# Mutating a minibinder against an ArsR family regulator

The target was an ArsR family transcriptional regulator from Thermoprotei, and the binder was a helical protein of 88 residues. Every structure and binding outcome described here was computed, not measured.

Target sequence: MVLKISKSNILKIILDELEEAGGAMRDKDLFEILRRDIPDLSMKEFIRYLLILEFNGCIDVSTIGENLRAVNLIKKCQEKEESSSEEES

Starting design: LLNFERFFREDDREFERKFRRFLLRVYERLLDDDDDDDDLFRVLIDILSEFRRNNPRFFSREMLIFLTEFEKARDKREFLRVMRRFLQ

Predicted starting complex, target first:
Amino acid sequence: MVLKISKSNILKIILDELEEAGGAMRDKDLFEILRRDIPDLSMKEFIRYLLILEFNGCIDVSTIGENLRAVNLIKKCQEKEESSSEEES
Amino acid sequence: LLNFERFFREDDREFERKFRRFLLRVYERLLDDDDDDDDLFRVLIDILSEFRRNNPRFFSREMLIFLTEFEKARDKREFLRVMRRFLQ
Repeated sequence: MVLKISKSNILKIILDELEEAGGAMRDKDLFEILRRDIPDLSMKEFIRYLLILEFNGCIDVSTIGENLRAVNLIKKCQEKEESSSEEES
Repeated sequence: LLNFERFFREDDREFERKFRRFLLRVYERLLDDDDDDDDLFRVLIDILSEFRRNNPRFFSREMLIFLTEFEKARDKREFLRVMRRFLQ
């Protein structure tokens, strides 16, 4: 069975991994986890996904060392929970 | 699924606020980062252009001027200067 990996699914995977890690994780660790599912994921694409999530207010990326960044989950990333605005109940 | 690239529901003030918050975070990260990766700047330009494409009615004149100047910047110093002017 081949899982289709769309941009939206990748963004959700990132959010799910951050939640499972307690809300924060190093960008390198997150990148390696994503590459397990997406072996051809480039660093450029990864940076793009992080910037998109950051624009949406879903994560915060902070530099904590020269080549060390922390990716922090923002709990109100709306629709990591598909809130009422996307939910259409 | 969520459409992370479109934020045009009802409140264009919210869109510009998010745009400015986003750029502030990137600016602060670039100040701290010694890595002068051209790929980062190119990705950023591409993303900002996509944000404009997906949210055309919410890009103020000031945001469009910023994008035009940002696309013409040639090194980290110029990128930071353009961002600083816009975030001021």

The starting design lay along the target helix that carries K44, I47, R48, L51, E54 and F55. Binder F7, F15, F19, F22 and F51 gathered around target F55, while L40, V43 and I47 of the binder's third helix covered target L51. Salt bridges ringed this hydrophobic center, joining binder E5, R25, R29, D33 and D46 to target K7, D60, E54, R69 and R48, respectively. Each mutant was built on the running best and compared with it. Mutations always refer to binder residues.

Mutant 1 was D33F+L40K. Loop residue D33 had paired with target R69, and L40 had rested on target L51. The mutant's predicted grip on the target was looser than before. F33 lay against target T63, and K40 sat close to R69. Removing an acid from beside that arginine while adding a positive charge probably hurt, although the two effects were not separated.

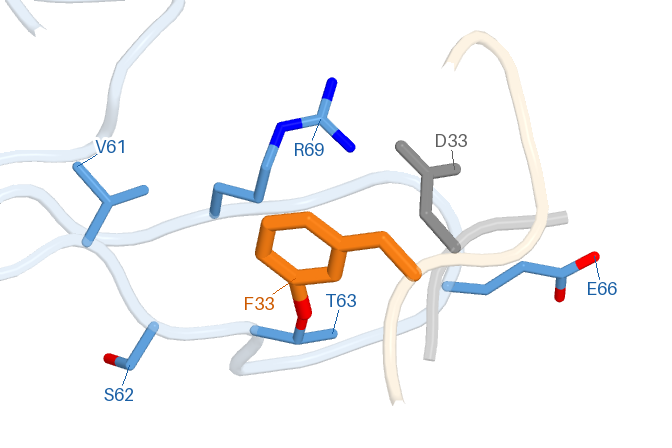
D33F near target T63 and R69, with the old side chain in gray, the new one in orange and target residues in blue. Dashes in these pictures mark polar contacts in a single prediction; a bond that most other predictions lack is treated as absent in the text.

Mutant 2 was I47L, in the third helix, where the isoleucine had touched target R48 and L51. The prediction was a better binder. Leucine kept both contacts and also reached target I52, while binder F8 and K18 met target F55 and F7 left it. Leucine branches farther from the backbone than isoleucine, which may have suited this hydrophobic patch. I47L was carried forward.

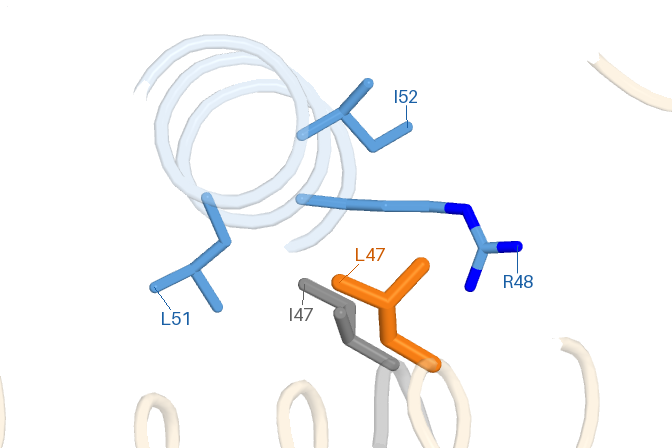
I47L with target R48, L51 and I52.

Mutant 3 was L1D+L40E. In the running best, L1 had no lasting contact, and L40 lay on target L51. The binder bearing this pair was predicted to perform like the running best. D1 stayed free, while E40 touched target I47 and formed a salt bridge with R69. Binder R29 also moved up against R69, so repulsion and the lost leucine contact may have offset the new bridge. The pair was set aside.

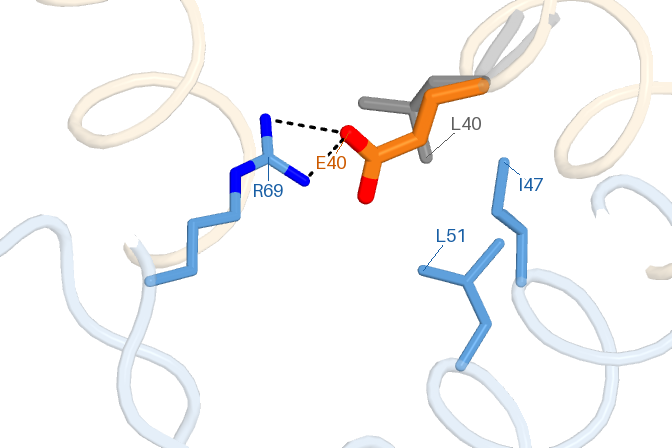
L40E with target I47, L51 and R69.

Mutant 4 was F22L+D34S. F22, in the second helix, had covered target L51, E54 and F55, whereas loop residue D34 had no stable partner. The computed binding call was a gain. The binder shifted, with L22 keeping E54 and F55 but releasing L51. S34 and the backbone of binder D35 hydrogen-bonded to target N67, and binder D36 paired with R69, though it also neared the like-charged target D27. The smaller side chain, the anchored loop or both could have helped. Both mutations joined I47L in the running best.

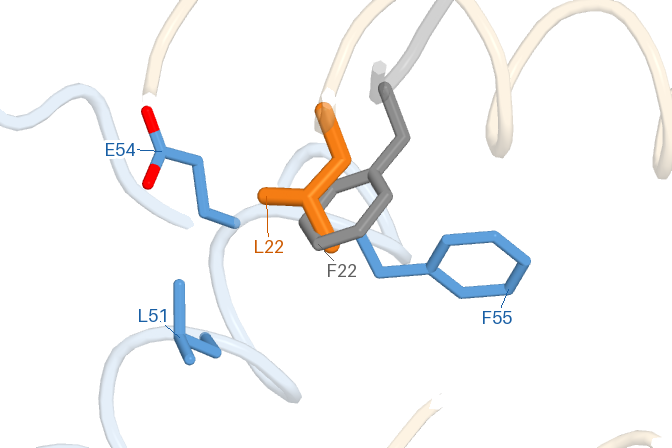
F22L with target L51, E54 and F55.

Mutant 5 was N3L+K18A. N3, in the first helix, had grazed target S8, and K18, in the second, had leaned on target F55. Predicted binding was diminished. L3 only brushed target L53, N56, C58 and C77, and A18 still touched F55. Alanine lacks both the charge and the long nonpolar stem of lysine, a plausible cost, but N3L may have contributed.

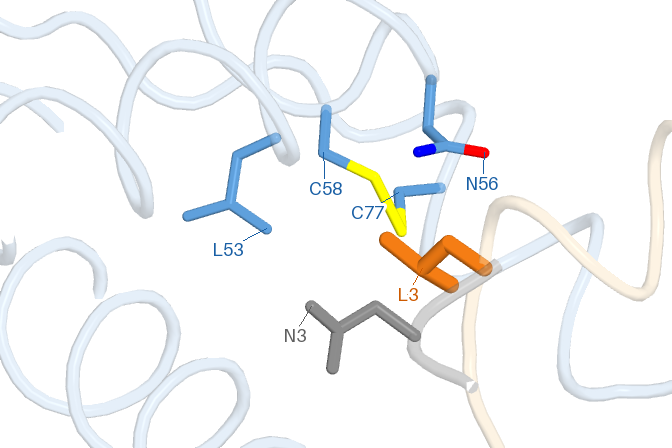
N3L with target L53, N56, C58 and C77, the old binder laid onto the new pose.

Mutant 6 was L22N+D33L. L22 had sat against target E54 and F55, and D33 had only skimmed target N67. The modelled grip was far looser than before, and no reliable placement of the binder emerged. There were therefore no new contacts to interpret. A polar amide beside the F55 ring was a likely liability, as was a leucine in the acidic loop.

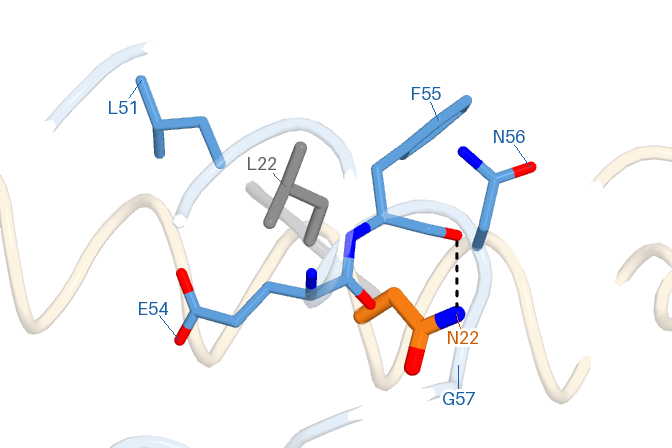
L22N with target L51, E54, F55 and N56.

Mutant 7 was D39W+L47W, both in the third helix. D39 had touched target K44, and L47 had fitted against target L51 and I52. The result was a worse binder by prediction. W39 lay on target M43 and I47, while W47 contacted R48 and L51 but missed I52. The loop's bonds from D35 and D36 were also lost. Two bulky rings may have kept the helix from seating as it had.

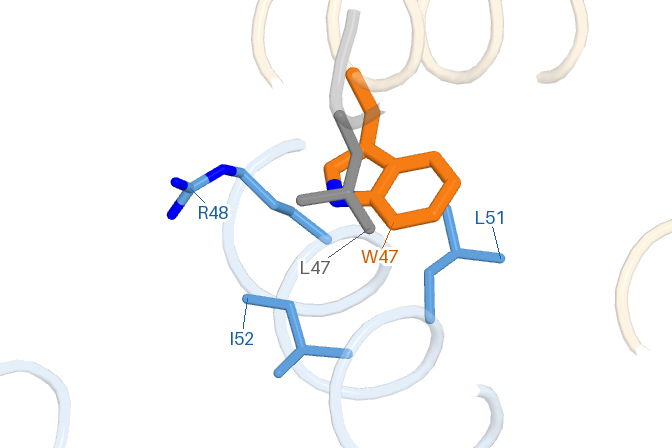
L47W with target R48, L51 and I52.

Mutant 8 was S34Q+L40F. S34 had hydrogen-bonded to target N67, and L40 had contacted target L51. This binder was predicted to underperform the running best by a wide margin. Q34 found no lasting partner, the D35 bond to N67 disappeared, and binder D33 replaced D36 at target R69. F40 covered target I47 and L51, so added hydrophobic contact did not ensure improvement. The contacts did not clearly explain so large a loss.

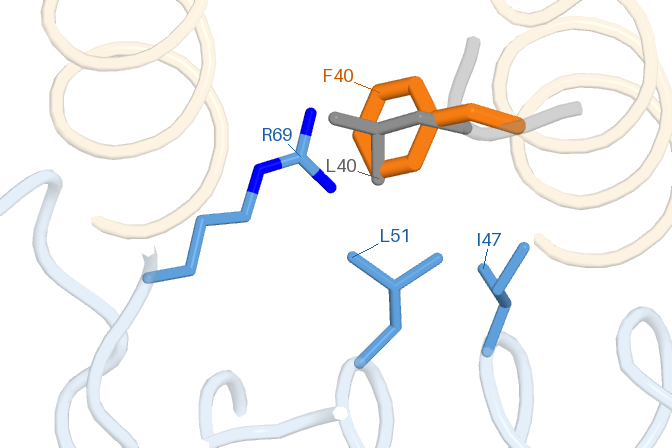
L40F with target I47, L51 and R69.

Mutant 9 was V26W+D39R. V26, in the second helix, had just reached target L51, and D39 had lain beside target K44. The computed call was a large loss, and the complex could not be modelled with confidence. Tryptophan may have crowded the space by L51, or arginine may have been repelled by K44.

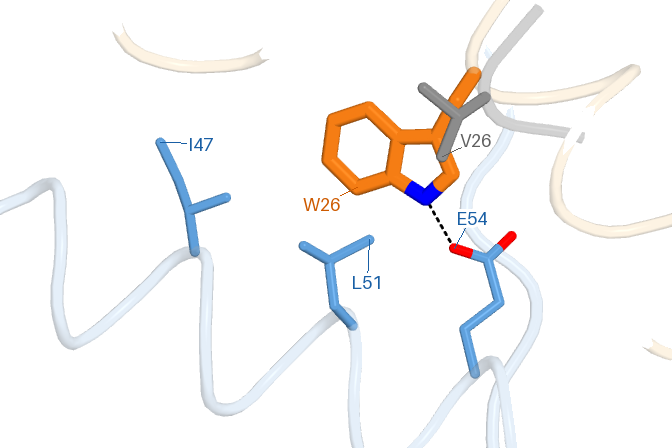
V26W with target I47, L51 and E54.

Mutant 10 was F19M+R29W, both in the second helix. F19 had only grazed target F55, while R29 had paired with target E54 and rested on V61. Predicted binding was greatly diminished. M19 touched F55 and W29 lay on target I47 and L51, but the binder moved. Binder K18 left F55, and R21 replaced R25 as the partner of target D60. Losing the R29 salt bridge probably mattered, though F19M was not tested separately.

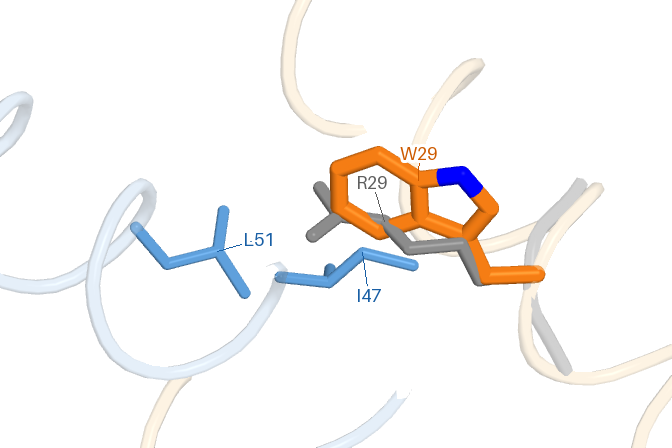
R29W with target I47 and L51, the old binder laid onto the new pose.

Mutant 11 was D39S, which replaced the aspartate lying against target K44. The predicted grip was no tighter or looser than before. The binder shifted, and S39 made only glancing contact with target I47. The aspartate thus appeared dispensable, at least when exchanged for a small polar residue. The running best was retained.

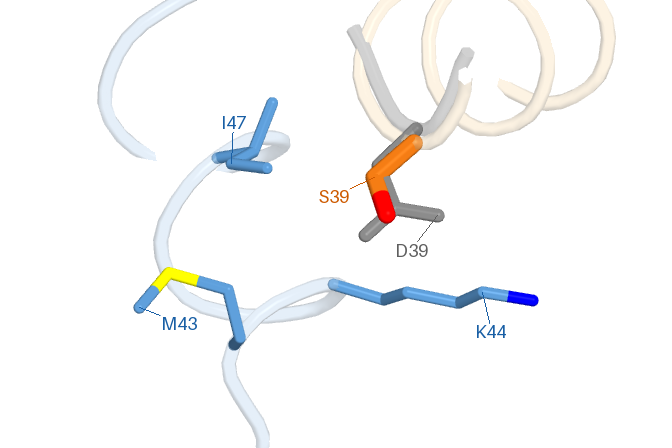
D39S with target M43, K44 and I47.

Mutant 12 was F4I+F8Y, near the binder's N-terminus. F4 by now only brushed target N56, and F8 had no consistent contact. The prediction was a much worse binder. Yet I4 met target I52, Y8 met F55, and binder L2 reached target L11. These contacts did not account for the loss. The phenylalanines may have supported the binder's own fold.

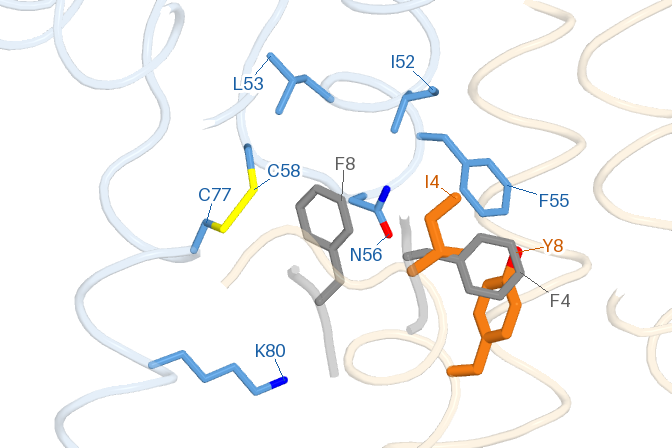
F4I+F8Y with target I52, L53, F55, N56 and C58.

Mutant 13 was S34T+F51L. S34 had bonded to target N67, and binder F51, in the third helix, had touched target F55. The mutant was predicted to perform like the running best, and was not kept. The new leucine preserved the F55 contact, whereas T34 hardly reached N67. The loop exchanged partners as in mutant 8, suggesting that this rearrangement alone had not caused that mutant's loss.

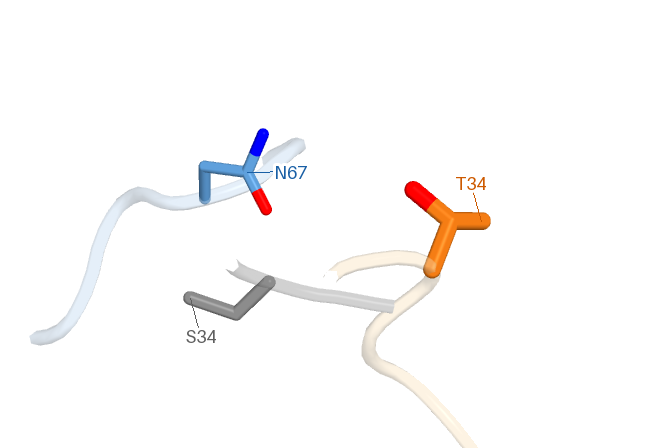
S34T with target N67, the old binder laid onto the new pose.

Mutant 14 was L1D alone, at a terminus with no lasting hold on the target. The computed call was no change. D1 also stayed free, which probably explained the indifference. Some distant loop contacts dropped away, and binder R29 gained a hydrogen bond to the backbone of target V61. The running best stood.

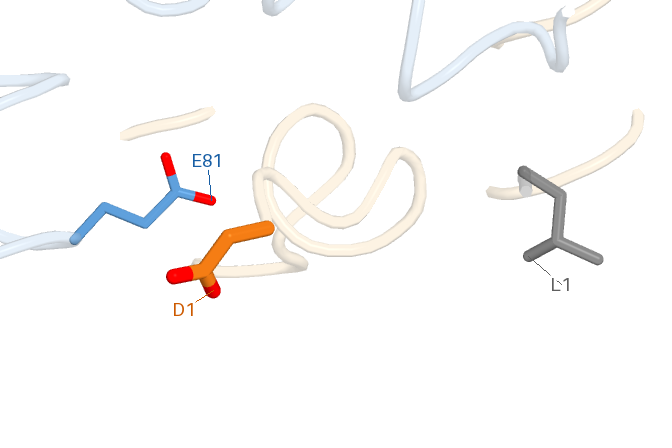
L1D with target E81.

Mutant 15 was R25Y, in the second helix, where the arginine had formed a salt bridge with target D60. Predicted binding was sharply diminished, and no dependable pose was found. As a single mutation, it tied the loss to position 25. Tyrosine can donate a hydrogen bond but carries no positive charge, so the pairing with D60 was probably a key anchor.

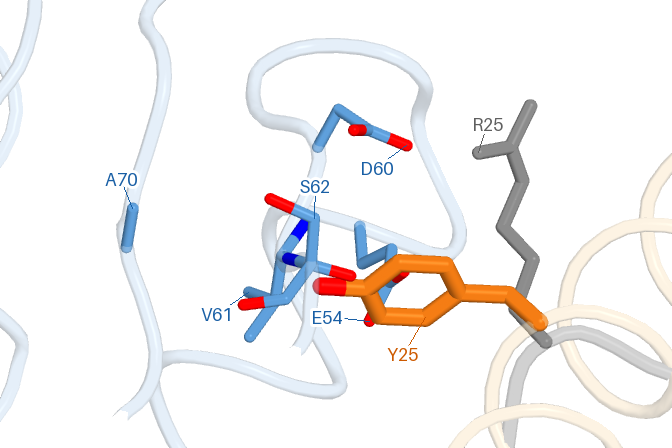
R25Y with target E54, D60 and V61, the mutant laid onto the earlier design's pose.

Mutant 16 was K18E, which reversed the charge of the residue leaning on target F55. The modelled grip was far looser than before. E18 held no stable contact, although binder V43 gained one with target L51. Together with mutant 5, this suggested that the site needed lysine's long stem, its positive charge or both.

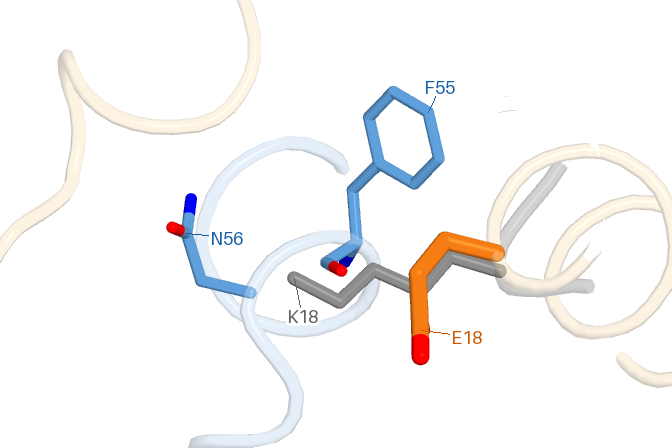
K18E with target F55 and N56.

Mutant 17 repeated L1D+L40E, now on the running best that included F22L+D34S. L1 had been free, and L40 had lain on target L51. The prediction was a better binder. D1 merely brushed target S8, while E40 touched target I47 and paired with R69, which binder D36 released. Binder N3 also met target S8, F8 returned to F55, and R21 bonded to the backbone of E54. Since L1D alone had been neutral, L40E was the likelier contributor. The contrast with mutant 3 suggested that the benefit depended on the background. Both mutations were kept.

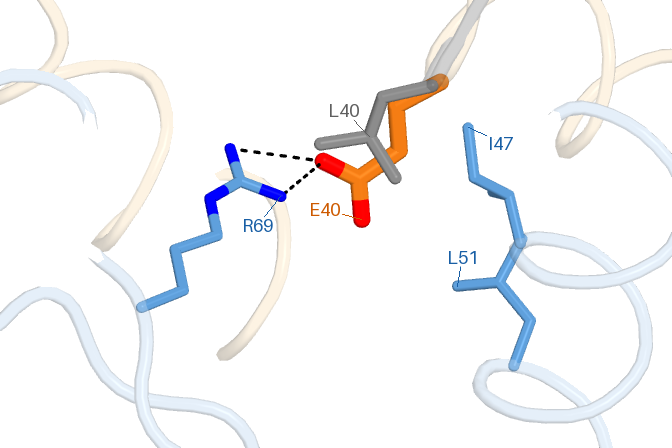
L40E with target I47, L51 and R69.

The best design overall was mutant 17, carrying L1D+F22L+D34S+L40E+I47L. It was predicted to bind far better than the starting design, and its interface was modelled with confidence.

Final design: DLNFERFFREDDREFERKFRRLLLRVYERLLDDSDDDDDEFRVLIDLLSEFRRNNPRFFSREMLIFLTEFEKARDKREFLRVMRRFLQ

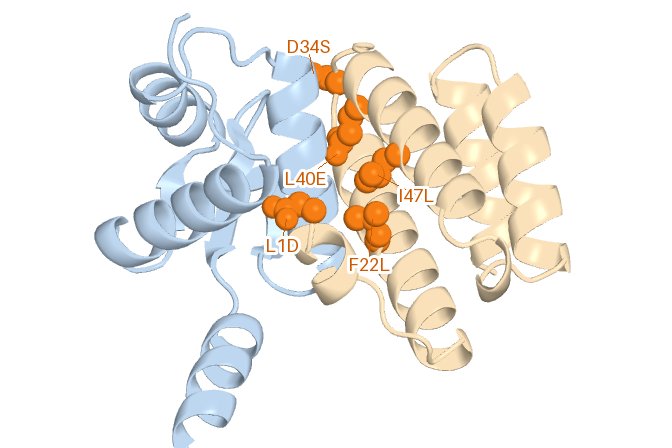
The whole final complex, with the target in pale blue, the binder in pale orange and side chains that differ from the start as orange spheres.

Against this target, the predictions favored a hydrophobic center built from side chains of fitting size. Target F55 was surrounded by binder F8, F15, L22, F51 and the stem of K18. Target L51 was covered by binder V43, L44 and L47, with leucine preferred to isoleucine at position 47, and binder F7 reached target L11 and I52.

Around that center, the predictions favored complementary charges: binder R25 for target D60, R29 for E54, the acids D33 and E40 for R69, and E50 for R48. Single mutations gave the clearest support to keeping R25 and K18, while position 1 tolerated aspartate and position 39 serine. The changes to avoid were tyrosine at 25 and glutamate at 18. On the weaker evidence of paired mutations, the predictions also disfavored tryptophan at 26, 29, 39 or 47, asparagine at 22, hydrophobic residues at 33, lysine or phenylalanine at 40, arginine at 39, and replacing F4 and F8 together.